# Fitting a minibinder to phosphopantetheine adenylyltransferase

This site on phosphopantetheine adenylyltransferase from Listeria welshimeri serovar 6b poses a problem of mixed chemistry. Nonpolar side chains on a helix lie beside loops rich in charged and polar groups. Covering nonpolar surface is generally favorable, but a buried polar group needs a partner to replace the water it loses.

Target sequence: MGNKIAVIPGTFDPITNGHLDIIERAAKIFDVLYVAVLNNSSKKPLFTVEERMEMIKQVTAHLPNVAVESASGLTVDYAAKRGATAIVRGLRAVSDFEYEMQIASMNRTLNAEIETFFVMTNTKYSFLSSSMVKEVAQYQGDISELVPEMVNRAIQVKFNK

Starting binder, 63 residues: QPYFYDTDEVNQFRVALDYVKEWKKSGMSGKEYKAYMKKYFKEEGGSPLALDYVNALVDLLEQ

Structure prediction before any mutation:
């Protein structure tokens, strides 16, 4: 019996209400939860890593056992560095579950001490992704129900119409 | 390819699987292919996560 540490990895560009739902539910299960912002260095993120981390910190401030960090490289290696035994991933209705299973299998092969747990998103977020949020907002659609309010304001500023 | 620059982890893993298939056809050693892919991704601006998946898969399959 020991501290149960988990990692939730993601790009979070930006964090959505679907992500927050999964984070809140995982925070009830684990003693420590690392929300790991993946620094992909891919071209054209809407928000910098620092911006994404700050948004997550603000919207998870009510969760005392959540820490927000940036991570590069494989999630399983980051998890091992933090002493985590679990990676938590949210599944949506449109998730490519076959590939999610392959990633989980690869991670277990790379480190047998770390298991992947899948959490189904709330039904109302089943089709929600950061990419969908950005696309809807780019065309001036209403995203107020899809993201936390501070994220909604940050997106409006980025697009500057 | 649309997934080459995508930040979704699943899409980057799918990209990596396609490159692993190309590696198997190439006749290169794992070491040679990883060096080739590092240069290729740097020059083309490919996702670092996709490259990390390629490297991990090559290492696993070569053991």

Every structure here is a computational prediction, and every outcome is calculated from the modelled interface rather than measured. Each mutant is built on the running best and compared with it. Residues belong to the binder unless identified as the target's.

## The faces of helices 1 and 3

Q: What do R14F in helix 1 and L60V in helix 3 do to the starting design?

A: They are predicted to impair binding severely. R14 forms a salt bridge with target D96 and lies against target Y99, while L60 meets target L110. Phenylalanine cannot form that bridge and valine has less reach, so either could contribute, but the mutant cannot be placed reliably on the target.

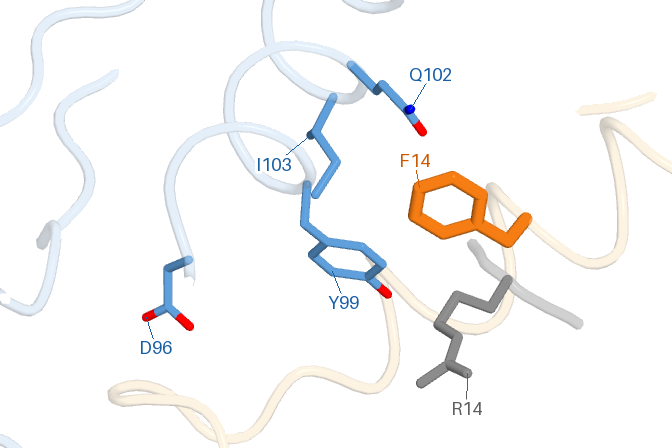
R14F is shown near target D96, Y99, Q102 and I103, with the old side chain gray, the new one orange and target residues blue. Throughout, dashed lines are the polar contacts of just the one model drawn; the text follows the consensus of the predictions, so the two can differ.

Q: How do P48S and L60I, both in helix 3, fare?

A: The pair comes out ahead in the prediction and becomes the running best. P48 rests on target N40, whereas serine only grazes that loop. Isoleucine keeps leucine's contact with target L110 and adds target T109, so its branched shape may fit better, although neither change is tested alone.

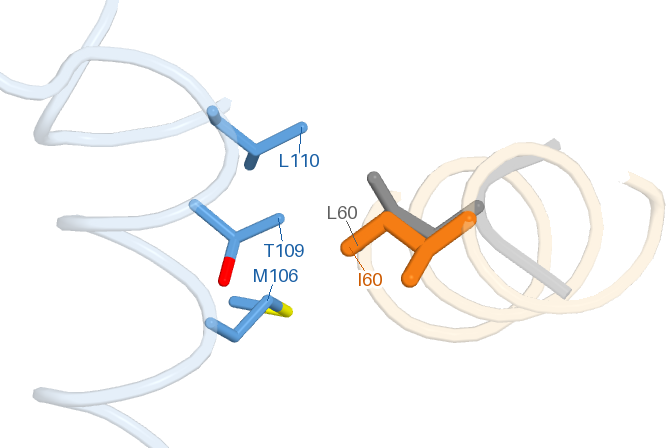
L60I is shown beside target M106, T109 and L110.

Q: What about Y5D and T7N in the N-terminal loop, with L49W and D52T in helix 3?

A: Predicted binding is weaker. D5 turns packing against target K43 into a salt bridge and hydrogen-bonds to target S131, while W49 settles on target L38 and N40, and T52 adds target G73. However, position 7 loses its backbone hydrogen bond to target T11, and E9 leaves target L38. Those losses may outweigh the gains.

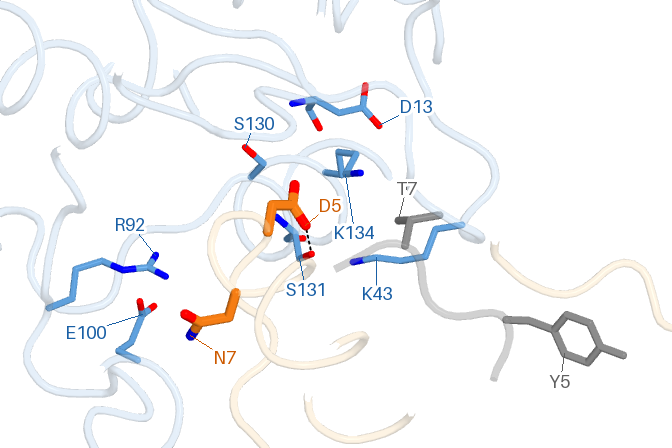
Y5D and T7N appear near target K43, E100, S130 and S131, with the old binder laid onto the new pose.

Q: What happens with V10A and F13M in helix 1, plus L49Y and Y53I in helix 3?

A: The calculation strongly disfavors them and finds no dependable binding arrangement. In the running best, V10 covers target Y99 and E100, F13 covers target Q102, I103 and M106, and Y53 covers target L74 and M106. Shrinking these side chains together probably hollows out the nonpolar core.

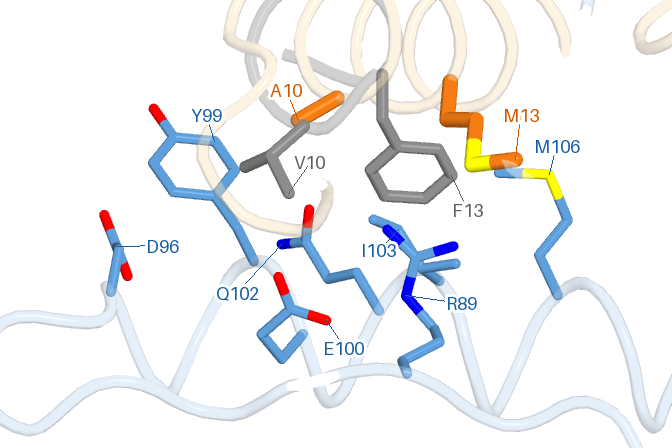
F13M and V10A are shown against target Y99, E100, Q102, I103 and M106.

## The N-terminal loop and the helices beside it

Q: How does a mutant combining Y5L, E9D, L49M and I60V compare?

A: It comes out behind in the prediction, and its pose shifts. L5 loses tyrosine's contact with target K43. The shorter D9, in helix 1, keeps the salt bridge to target R89 but no longer reaches target L38. These losses may be responsible, since M49 gains packing and V60 still meets target T109 and L110.

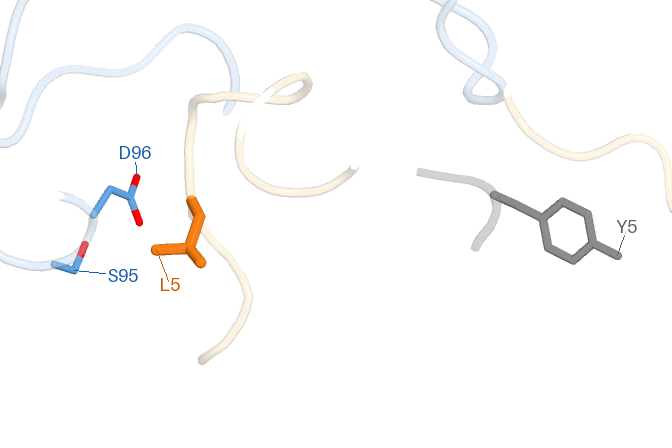
Y5L appears near target S95 and D96, with the old binder laid onto the new pose.

Q: What if only the loop changes, through F4L and Y5H?

A: Predicted binding is about the same, so the running best stays. In a shifted pose, position 4 gains a backbone hydrogen bond to target R92, and position 5 trades target K43 for target D96. The loop seems to have comparable alternatives.

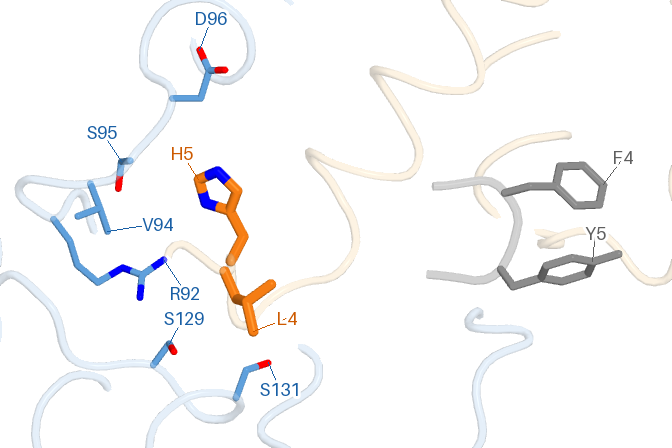
Y5H and F4L appear near target R92 and D96, with the old binder laid onto the new pose.

Q: What follows from pairing E9V in helix 1 with Y53W in helix 3?

A: The pair is predicted to be very harmful, and no trustworthy complex emerges. Valine cannot replace E9's salt bridge to target R89, and tryptophan may be too bulky where Y53 meets target L74 and M106. Their effects cannot be separated here.

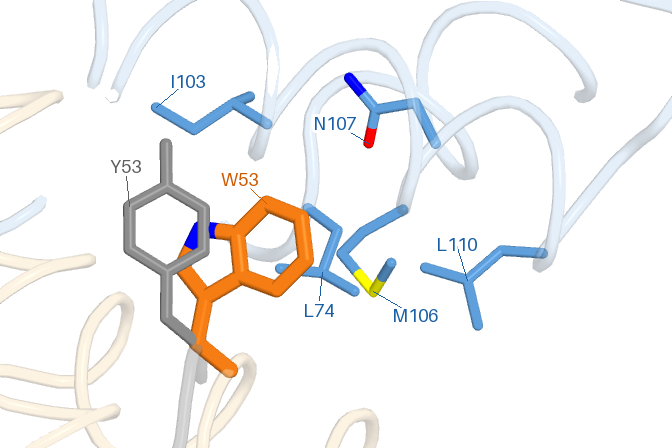
Y53W is shown among target L74, I103, M106 and L110.

Q: And R14Y together with I60H?

A: Predicted binding is far weaker, with the binder's placement uncertain. R14 lies along target Y99 in the running best, and I60 against target T109 and L110. A rigid ring may fit poorly in place of flexible arginine, and polar histidine may suit isoleucine's patch badly.

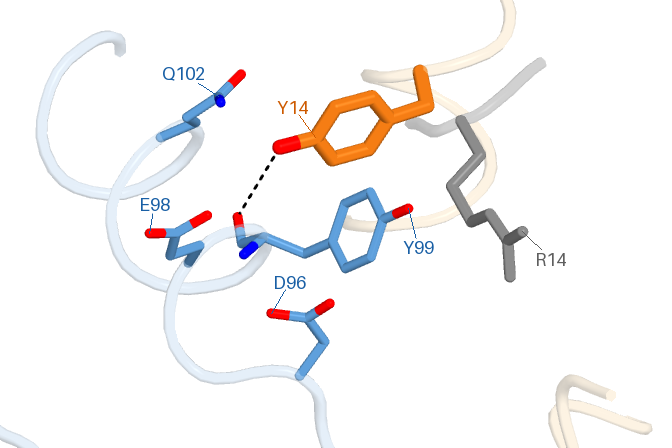
R14Y is shown near target D96, E98, Y99 and Q102.

## The rim and the core

Q: What comes of Y5S and S47D in the loops, with S48P and L61E in helix 3?

A: This set is predicted to improve binding and is carried forward, restoring the original proline. D47 rests on target S41, Y3 engages target S129 and E135, and A56 meets target L110, although F13 loses target M106. Neither S5 nor E61 holds a steady contact, and P48 only brushes the target, so the benefit may be partly indirect.

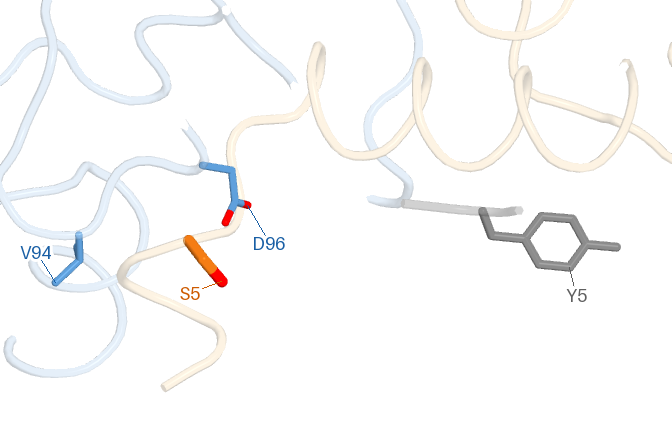
Y5S appears near target V94 and D96, with the old binder laid onto the new pose.

Q: How do the loop changes F4Y and S5G affect this design?

A: They are predicted to be harmless but bring no gain, and are not kept. Y4 reaches target M132 and G5 makes a backbone hydrogen bond to target R92, while Y3 releases target S129 and E135. The exchanges appear to cancel.

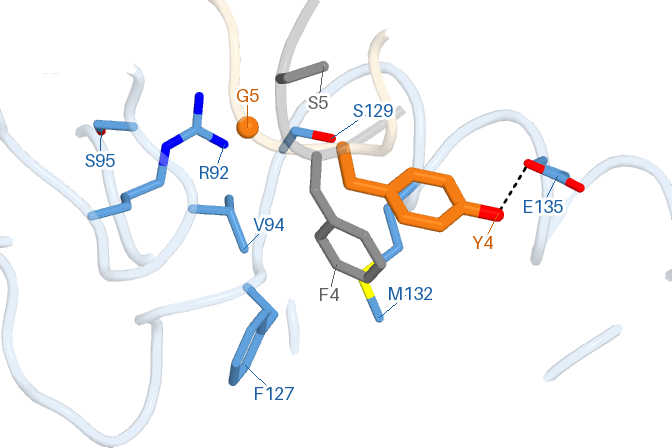
F4Y and S5G are shown near target R92, S129, M132 and E135.

Q: What is the effect of Y3N in the loop with E9M in helix 1?

A: The mutant draws level in the prediction, leaving the running best in place. Position 3 moves its backbone hydrogen bond from target S129 to S131. M9 gives up the salt bridge to target R89 but lies against target P9 and L38, suggesting that a long nonpolar chain can compensate for the lost charge pair.

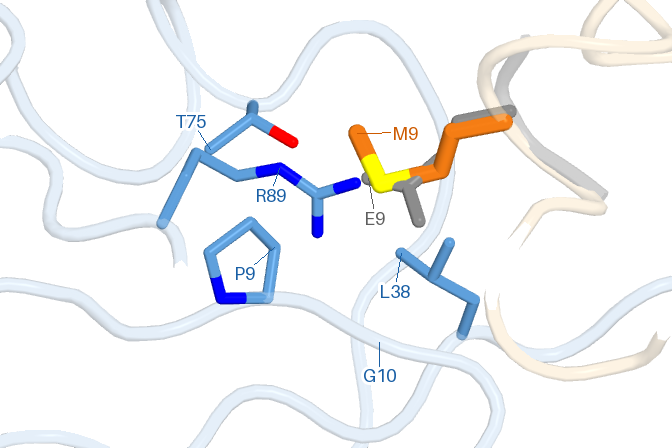
E9M is shown beside target P9, L38 and R89.

Q: Where does R14F lead when combined with Y53V?

A: It falls far behind in the prediction, without a credible docked structure. Valine is probably too short to span target L74 and M106 as Y53 does. Replacing R14 may also disturb the packing on target Y99.

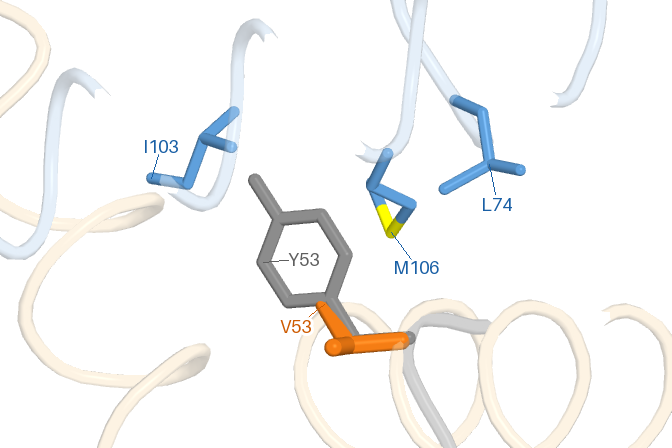
Y53V appears near target L74, I103 and M106, with the mutant laid onto the earlier design's pose.

## The loops and the start of helix 3

Q: What do neighboring tyrosines, from F4Y and S5Y, do?

A: They leave predicted binding essentially unchanged and are set aside. Y4 skims target S129, while Y5, unlike serine, touches target V94 and makes a backbone hydrogen bond to target R92. Added contacts in this loop need not bring an advantage.

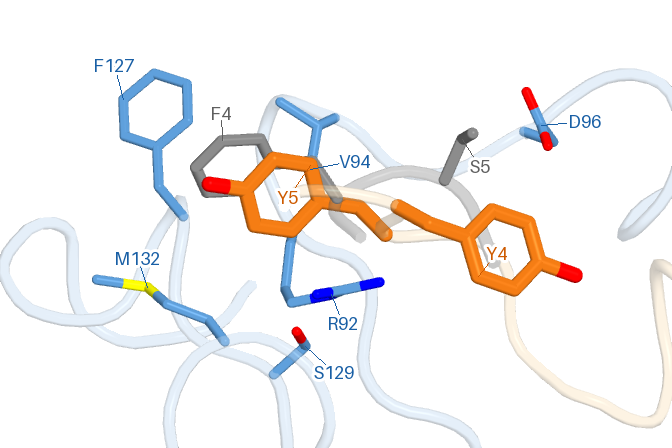
S5Y and F4Y are shown near target R92, V94 and S129.

Q: Suppose F4Y comes with G46L, in the loop before helix 3?

A: This mutant is favored by the calculation and becomes the running best. Both new side chains make only glancing contact, but D6 gains a hydrogen bond to target S129 as Y3 loses its own, and D47 gains a backbone hydrogen bond to target S42. The loops may be settling differently, though neither change can be credited alone.

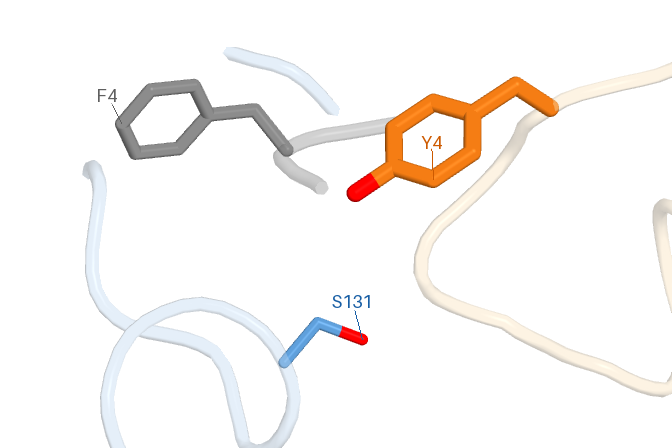
F4Y appears near target S131, with the old binder laid onto the new pose.

Q: How do E9F, L46E, L49E and I60V fare together?

A: They are predicted to impair binding greatly, and the model cannot settle on a pose. Phenylalanine removes E9's bridge to target R89 and lacks methionine's flexibility beside target L38. Valine may also cover target M106, T109 and L110 less fully than I60. The replaced leucines have little contact to lose.

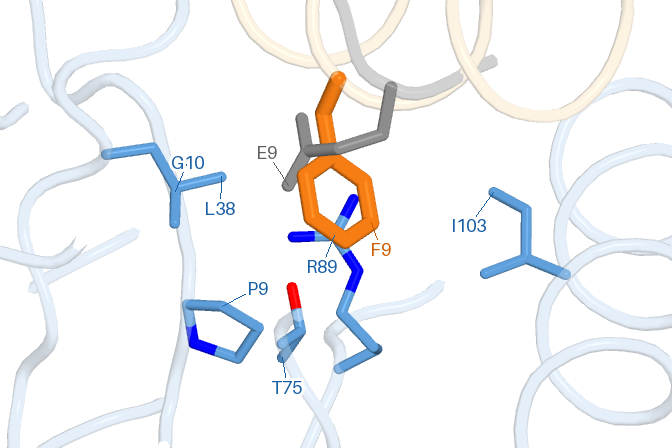
E9F is shown among target P9, L38, R89 and I103.

Q: What about T7M and L46V in the loops, with L49K and Y53W in helix 3?

A: The combination is heavily disfavored by the calculation. W53 keeps tyrosine's partners and adds target I103, but the pose shifts: E9 leaves target L38, D6 loses its hydrogen bond to target S129, and D47 loses its backbone bond to target S42. The larger ring may displace the binder, although the other changes could contribute.

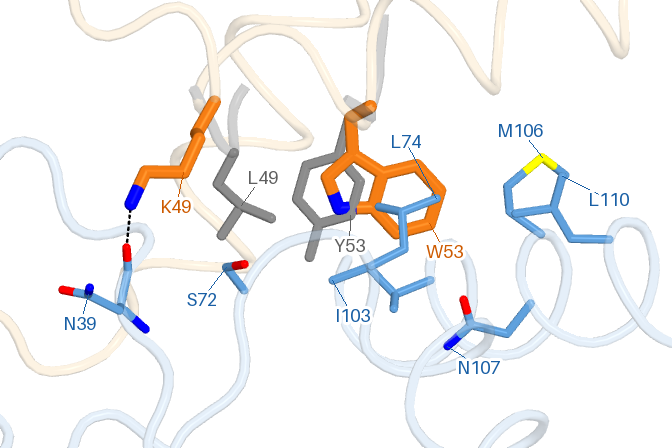
Y53W and L49K are shown near target S72, L74, I103 and M106.

## The whole interface

The best design overall carries F4Y, Y5S, G46L, S47D, L60I and L61E, and its predicted binding is far stronger than that of the start.

Final sequence: QPYYSDTDEVNQFRVALDYVKEWKKSGMSGKEYKAYMKKYFKEEGLDPLALDYVNALVDIEEQ

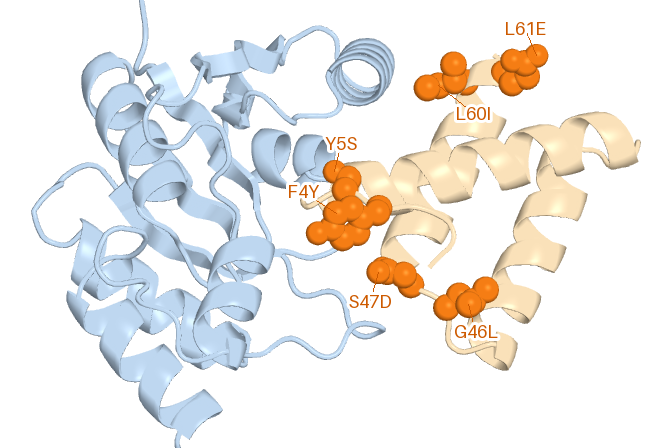
The final complex is shown with the target pale blue, the binder pale orange and side chains that differ from the start as orange spheres.

The predictions favor a nonpolar core against the target's helix. V10, F13, R14 and L17 gather around target Y99, while Y53, L57 and I60 cover target M106, with isoleucine extending to target T109 and L110. Position 9 appears to need a long, flexible side chain that reaches target L38, either glutamate paired with target R89 or methionine.

At the rim, the favored design uses short acidic side chains: D6 meets target R92 and S129, D8 pairs with target K43, and D47 hydrogen-bonds to target S42. Positions 4 and 5 accept varied residues.

The changes all come in groups, so the warnings are inferences. The predictions favor avoiding aromatic rings at position 14, short or aromatic residues at 9, valine or histidine at 60, smaller side chains at 10 and 13, and either aliphatic residues or tryptophan in place of Y53.